# Fitting a minibinder to ATP synthase subunit delta

The site on ATP synthase subunit delta from Mycoplasmatota posed a mixed chemical problem: a mostly helical patch of aliphatic and aromatic side chains lay among glutamates and lysines. A binder had to cover nonpolar surface while accommodating charges of both signs.

Target sequence: MTKTRFLSFARALHELANEKNNCHEIYQQSLKIIQLVNELPEISRFFCSPVINRNHKTALINQVFGKFFDPLLCDFLKVVVDMHEFHSIIAILKKFLLLVEQVQHVRYVKITSATPLTSEQLTKIKTILEKKLASHLVIKTKVDPSVIAGVRVETESKSFDSTIVGKLKNMKANLLLEKIQGKTNLNGN

Starting 65-residue minibinder: MSKSKKSKLERRLEELERQRREGREPPSSPAALASQLEGLTEDEKAQFLIAKIEYIMDMVFRRNQ

In silico complex, binder last:
């Protein structure tokens, strides 16, 4: 499937969300759909199956997704399914997230840590990331005791940000070392 | 089978309902899903998948402590 079709779908969603002044809600709901599709193979199995009737696919969207997601996003999903492109839904939605981020110069970042971060730790992390990403950040924190060590930093539009993810992983390691060892401004150390 | 015995679909839907009543998450691995769909017609597969996705999404969005 070509990149041009992913962008076409993403631009359509972005334009419709802008017309309704609803981009923030659609952005957050798109993240949730990406999460659901990644974690629940049943969703892709259902929507991508060539032998499952279109009426059943529409029923799942209306009856189940409609309980949790905006009608615009539900209608968008129906279009993607009808055009036989649901196998690319994650890529399409990630492109939409990037379009929203570019227009607003704001990035949404989730920071996951094993223990709650202090206000000082969050401020330091935010300042470093804002400088590296050249963006204003809206940060959500999550405590997950299963995180091995330090912090996990995830941007909300992860598609094709592999170099940024690599830089953030290095930054995560450095921030952990600075916090744990109590070291300060020894530059490059 | 059609007499007093339940169909495969009915048994699998009842197990989902039992898991829902007990508050347990149904298994979501690809192997578990393949087993749950085995022997079902295409209409039956669709019915089962809708029920399973609905239960899981209800749990995800209504998760409480």
């Amino acid at each position: 499937m070509t990149k041009t079709r992913f962008l076409s779908f993403a631009r359509a969603l972005h334009e419709l969300a802008n017309e309704k002044n609803n981009c923030h809600e659609i952005y957050q709901q798109s993240l949730k759909i990406i999460q659901l599709v990644n974690e629940l193979p049943e969703i892709s199995r259902f929507f991508c199956s060539p032998v499952i009737n279109r009426n059943h696919k529409t029923a799942l969207i209306n009856q189940v997704f409609g309980k949790f997601f905006d009608p615009l996003l539900c209608d968008f999903l129906k279009v993607v399914v009808d055009m036989h492109e649901f196998h690319s839904i994650i890529a399409i939605l990630k492109k939409f997230l990037l379009l929203v981020e570019q227009v607003q110069h704001v990035r949404y970042v989730k920071i996951t840590s094993a223990t709650p971060l202090t206000s000082e730790q969050l401020t330091k992390i935010k300042t470093i990331l804002e400088k590296k990403l050249a963006s204003h950040l809206v940060i959500k924190t999550k405590v997950d005791p299963s995180v091995i060590a330090g912090v996990r930093v995830e941007t909300e539009s992860k598609s094709f940000d592999s170099t940024i993810v690599g830089k953030l992983k290095n930054m995560k390691a450095n921030l952990l070392l600075e916090k744990i060892q109590g070291k300060t401004n020894l530059n490059g150390n | 089978m059609s007499k007093s015995k339940k169909s495969k679909l009915e048994r699998r839907l009842e197990e989902l309902e039992r898991q829902r009543r007990e508050g347990r998450e149904p298994p979501s691995s690809p192997a578990a899903l393949a087993s749950q769909l085995e022997g079902l017609t295409e209409d039956e597969k669709a019915q089962f998948l809708i029920a399973k996705i609905e239960y899981i999404m209800d749990m995800v969005f209504r998760r409480n402590q």

Every structure and binding effect described here was computed rather than measured. The binder met the target mainly through its third helix. Each design was made from, and compared with, the current lead, meaning the best design up to that point.

## 1. p.Ser28Val

Binder Ser28, in a loop, only grazed target Glu42. The mutation was worth a look because it left predicted binding about the same. Valine was equally peripheral, which probably explained the indifference. The starting design remained the current lead.

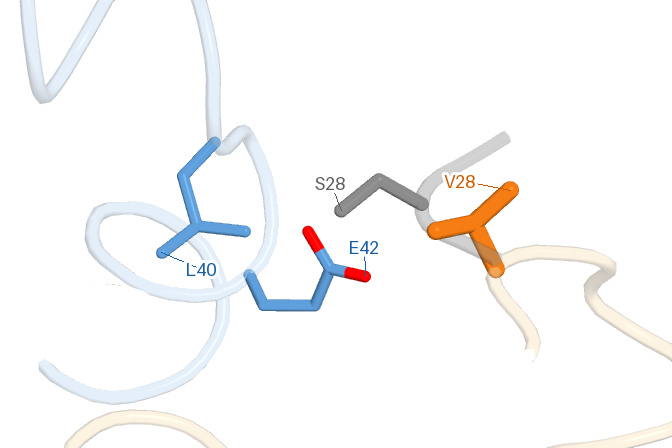
p.Ser28Val, with the old side chain gray, the new one orange, and target Leu40 and Glu42 blue. The close-ups each come from a single predicted structure, whose polar contacts are dashed; the text follows the consensus of the predictions, so the two can differ.

## 2. p.Met57Ala + p.Phe61Leu

On binder helix 3, Met57 lay against target Leu36, Val64, Phe65 and Phe68, and Phe61 against target Lys32, Leu36, Phe68 and Phe69. When the binder took on both mutations, its modelled engagement was impaired, and they were dropped. Ala57 reached only target Leu36, and Leu61 only Lys32 and Phe68. Although binder Val60 gained target Leu36, reduced hydrophobic coverage was the likely cost; this design could not separate the two mutations.

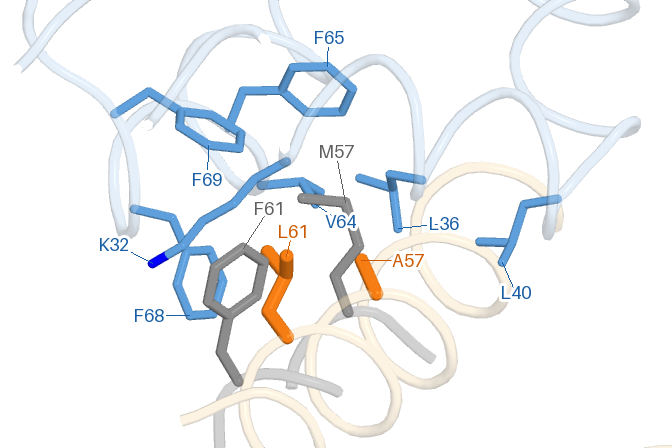
p.Met57Ala + p.Phe61Leu with target Lys32, Leu36, Leu40, Val64, Phe65, Phe68 and Phe69.

## 3. p.Leu33Asp + p.Ile50Val

Binder Leu33, on helix 2, touched target Glu42, while Ile50, on helix 3, rested on target Phe46 and Leu60. Predicted effect: strongly unfavorable for binding. The binder could not be placed reliably, so no new contacts could be read. A carboxylate near Glu42, a smaller hydrophobic side chain, or both might have been responsible. Neither was kept.

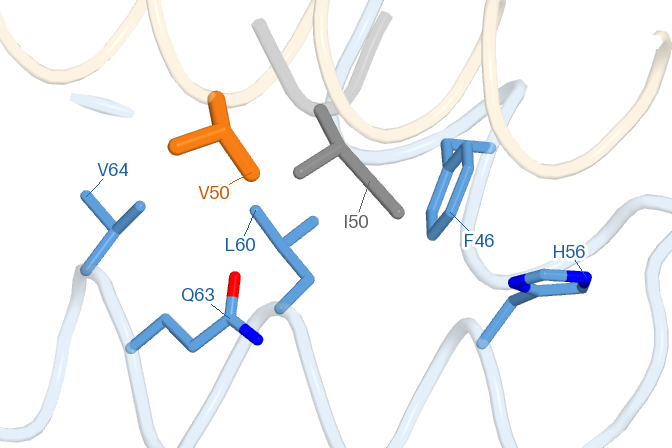
p.Ile50Val with target Phe46, His56, Leu60, Gln63 and Val64.

## 4. p.Ile56Ser

Binder Ile56, on helix 3, leaned on target Leu40. The binder with serine was predicted to outbind the current lead, and replaced it. Ser56 kept that contact and hydrogen-bonded to target Glu42. Binder Met57 and Val60 gained target Ile43 and Leu36, respectively, and binder Arg63 formed a salt bridge with target Glu39. A small hydroxyl-bearing residue plausibly suited this acidic edge and let the helix settle.

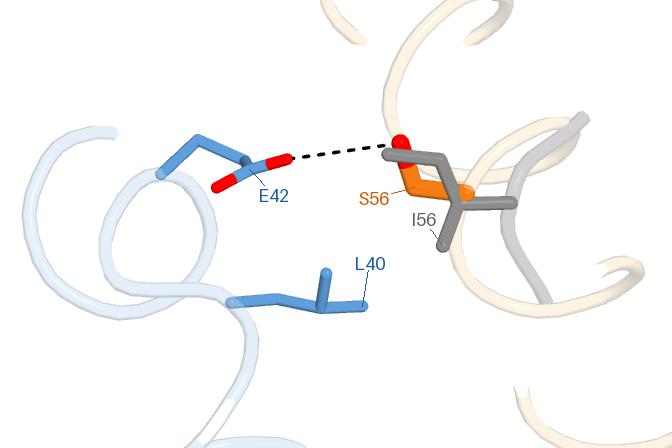
p.Ile56Ser with target Leu40 and Glu42.

## 5. p.Ser56Val

Binder Ser56 touched target Leu40 and hydrogen-bonded to Glu42. Valine merited attention because it weakened predicted binding. It retained Leu40 but could not make the side-chain hydrogen bond, and the binder lost Met57's contact with target Ile43 and Arg63's salt bridge. Like isoleucine, valine is nonpolar and β-branched, which apparently fitted less well here. Serine stayed.

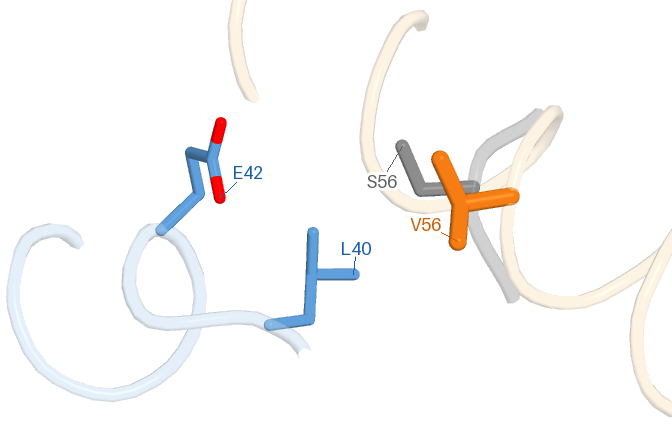
p.Ser56Val with target Leu40 and Glu42.

## 6. p.Phe61Tyr

Binder Phe61 sat among target Lys32, Leu36, Phe68 and Phe69. With tyrosine there, engagement was expected to be preserved. Tyr61 held only Lys32 and Phe68, while binder Met57 picked up target Leu40, perhaps in compensation. The current lead stood.

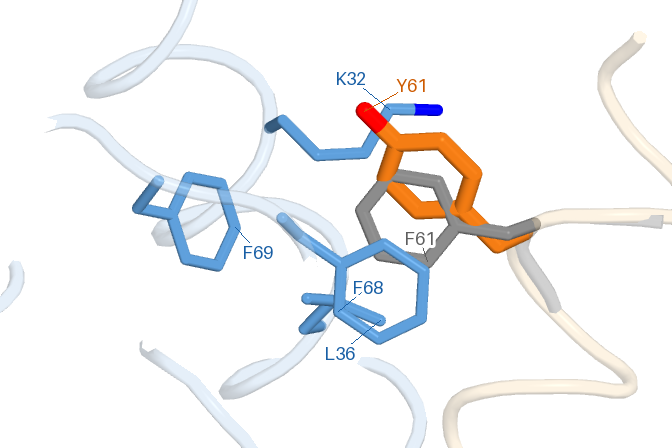
p.Phe61Tyr with target Lys32, Leu36, Phe68 and Phe69.

## 7. p.Lys52Tyr

Binder Lys52, on helix 3, had initially formed a salt bridge with target Glu42 but had no consistent partner in the current lead. Computed effect: favorable for binding. Tyr52 lay against Glu42, and binder Leu33 regained contact with that residue. The ring probably offered the glutamate a firmer surface than a flexible lysine did. The mutation was carried forward.

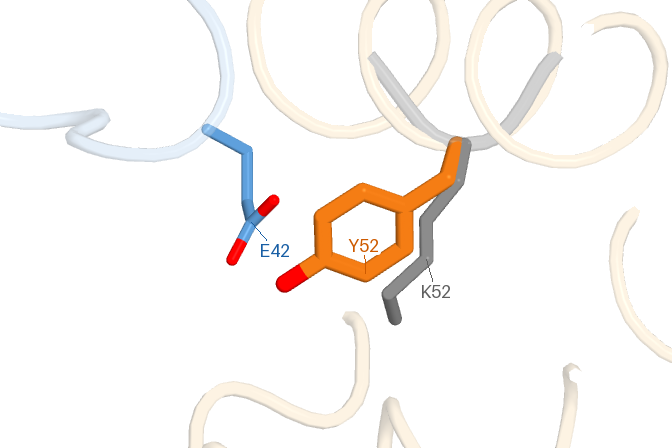
p.Lys52Tyr with target Glu42.

## 8. p.Phe61Leu

Binder Phe61 still contacted target Lys32, Leu36, Phe68 and Phe69. The binder with leucine roughly matched the current lead in predicted binding and was not adopted. Leu61 gave up only Phe69, binder Met57 gained target Leu40, and binder Arg20 no longer sat near the like charge of target Lys67. This tolerance pointed to p.Met57Ala as the likelier liability in design 2, although the background had since changed.

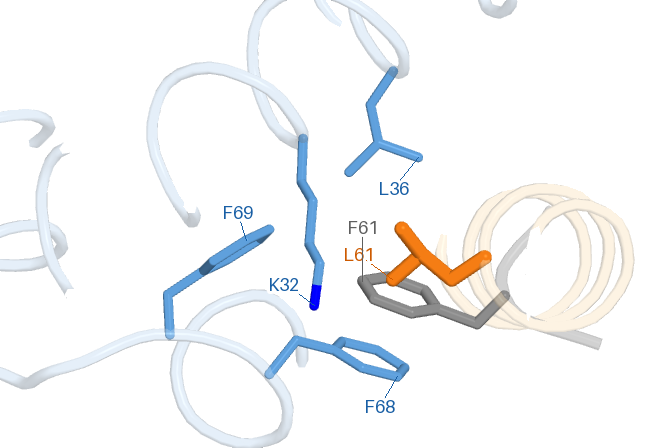
p.Phe61Leu with target Lys32, Leu36, Phe68 and Phe69.

## 9. p.Met57Ile

Binder Met57 spanned target Leu36, Ile43, Val64, Phe65 and Phe68. The mutation was of interest because it hardly moved predicted binding. Ile57 kept Leu36, Phe65 and Phe68, while binder Phe61 lost target Lys32 and Phe69, and binder Arg20 no longer approached target Lys67. A hydrophobic residue large enough to reach the aromatic rings seemed sufficient. Methionine was retained.

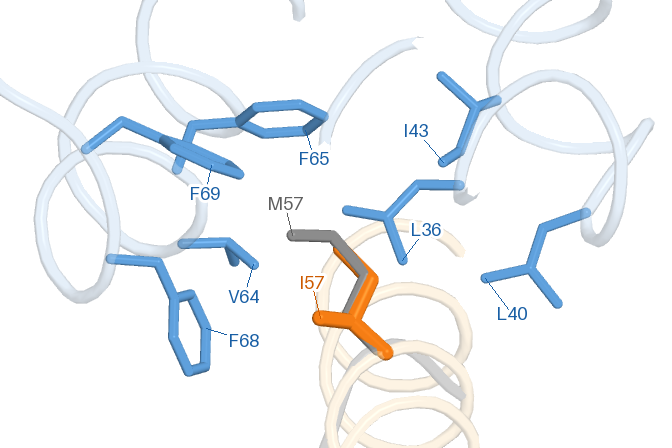
p.Met57Ile with target Leu36, Leu40, Ile43, Val64, Phe65, Phe68 and Phe69.

## 10. p.Tyr52Glu

Binder Tyr52 rested against target Glu42. Once the binder took on glutamate, its predicted engagement weakened. Glu52 placed a negative charge beside Glu42, and binder Leu33 lost its contact there. Repulsion and lost packing probably outweighed a regained hydrogen bond from binder Ser56 to the same target residue. Tyrosine stayed.

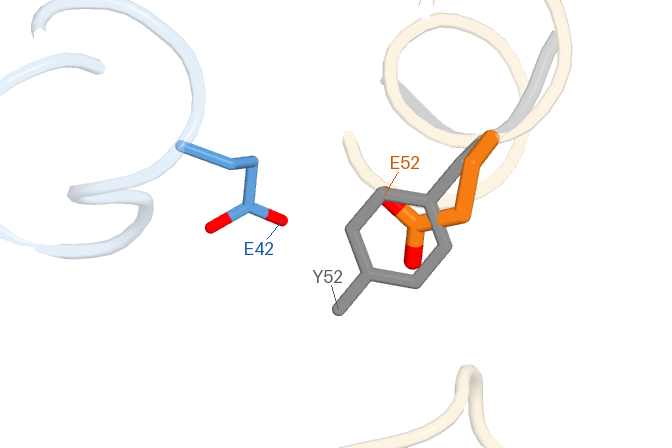
p.Tyr52Glu with target Glu42.

## 11. p.Glu54Gln

Binder Glu54, on helix 3, touched target Val64 and formed a salt bridge with Lys67. Modelled effect: neutral for binding. Gln54 kept the Val64 contact without the ion pair, suggesting that the bridge contributed little net benefit. The current lead was unchanged.

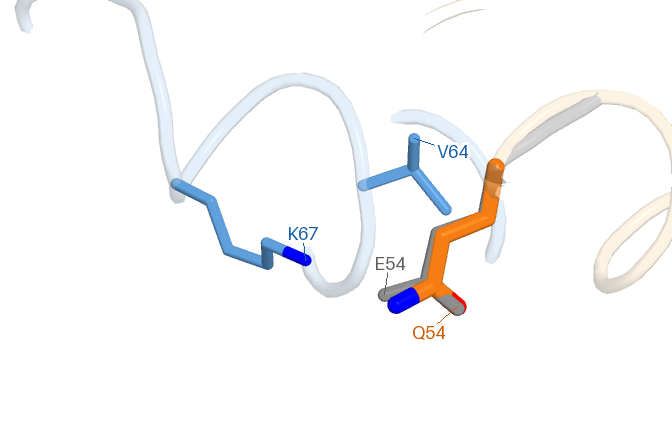
p.Glu54Gln with target Val64 and Lys67.

## 12. p.Asp43Tyr

Binder Asp43, early in helix 3, hydrogen-bonded to target His56. The binder with tyrosine was predicted to bind about as well as the current lead. Tyr43 pressed against the histidine instead, apparently trading one interaction for a comparable one. Aspartate was kept.

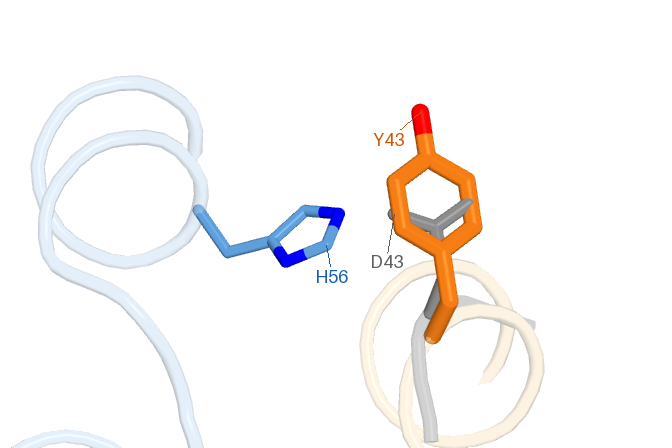
p.Asp43Tyr with target His56.

## 13. p.Phe61Trp

Binder Phe61 met target Lys32, Leu36, Phe68 and Phe69. Tryptophan deserved a look because it left computed binding essentially level. Trp61 lost Leu36, while binder Met57 gained target Leu40. The position seemed to accept varied bulky side chains without rewarding extra size. Phenylalanine remained.

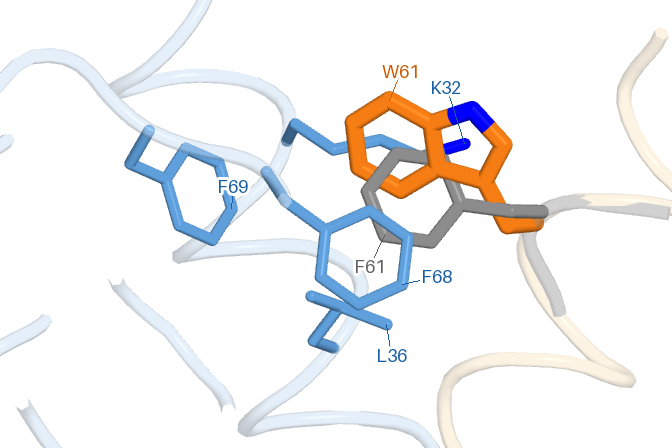
p.Phe61Trp with target Lys32, Leu36, Phe68 and Phe69.

## 14. p.Glu54Asp + p.Met59Tyr

Binder Glu54 contacted target Val64 and paired with Lys67, whereas Met59, also on helix 3, had no persistent target contact. With both mutations, the binder's predicted engagement was enhanced, and this became the current lead. Asp54 kept the same interactions, and Tyr59 likewise found no stable partner. The contacts did not explain the gain, and neither mutation could be credited alone.

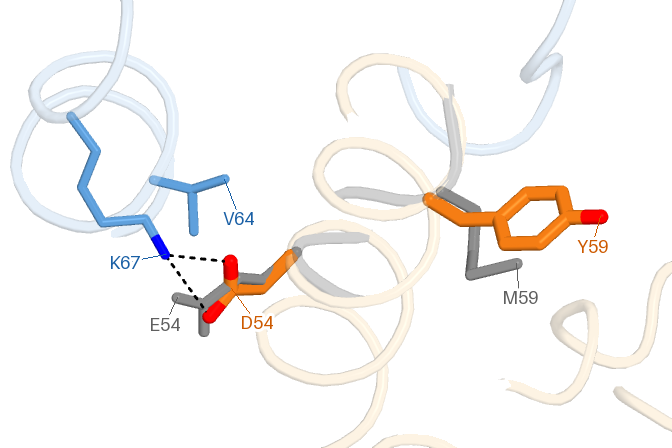
p.Glu54Asp + p.Met59Tyr with target Val64 and Lys67.

## 15. p.Gln47Arg + p.Ile50Leu

On binder helix 3, Gln47 brushed target His56, and Ile50 lay against target Phe46, His56 and Leu60. Predicted effect: neutral for binding. Arg47 settled against His56, while Leu50 shifted to target Ala59, Leu60 and Val64. Packing appeared to have been redistributed without net gain, and the pair was not carried forward.

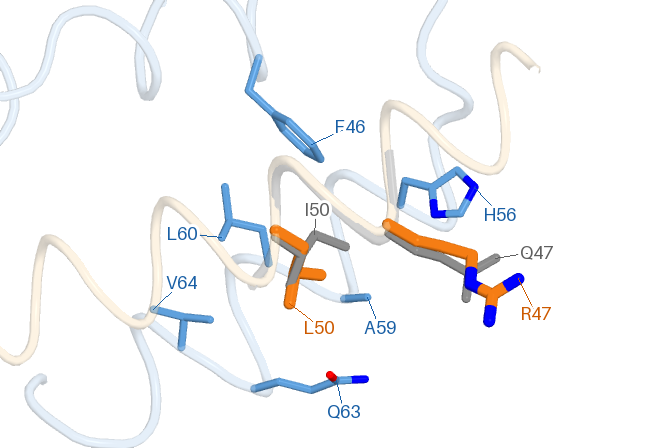
p.Gln47Arg + p.Ile50Leu with target Phe46, His56, Ala59, Leu60, Gln63 and Val64.

## The resulting binder

Design 14 was the best overall, carrying p.Lys52Tyr + p.Glu54Asp + p.Ile56Ser + p.Met59Tyr. Its predicted binding was far better than the starting design's, and its interface was modelled with confidence.

Final sequence: MSKSKKSKLERRLEELERQRREGREPPSSPAALASQLEGLTEDEKAQFLIAYIDYSMDYVFRRNQ

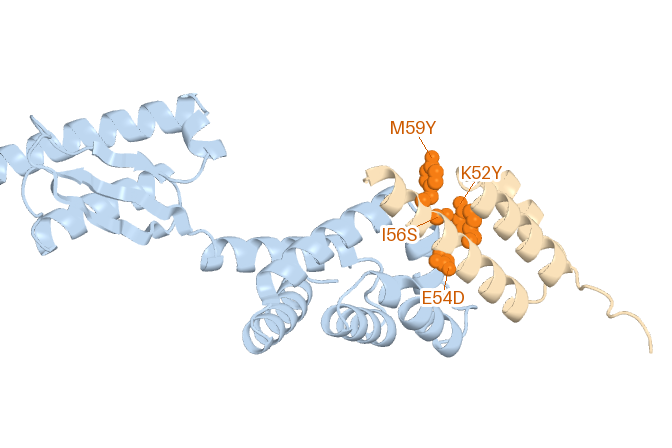
The final complex, with the target pale blue, the binder pale orange, and side chains that differ from the start as orange spheres.

## What this target wanted

The predictions favored a hydrophobic face on binder helix 3. Binder Leu49, Ile50 and Ile53 together covered target Ile43, Phe46 and Leu60, while binder Met57, Val60 and Phe61 covered the region around target Leu36, Phe65 and Phe68. Position 57 accepted methionine or isoleucine, and position 61 accepted leucine or any of the aromatic residues tried.

Beside target Glu42, the predictions preferred tyrosine at binder position 52 and a small polar serine at 56, although the serine's hydrogen bond was absent from the final model. Binder Arg63 paired with target Glu39, and binder Asp54 with target Lys67, but aspartate's benefit was seen only together with binder Tyr59.

The predictions argued against an acidic residue at binder position 52 and nonpolar β-branched residues at 56. They also disfavored shrinking 57 and 61 together and, most strongly, combining aspartate at 33 with valine at 50.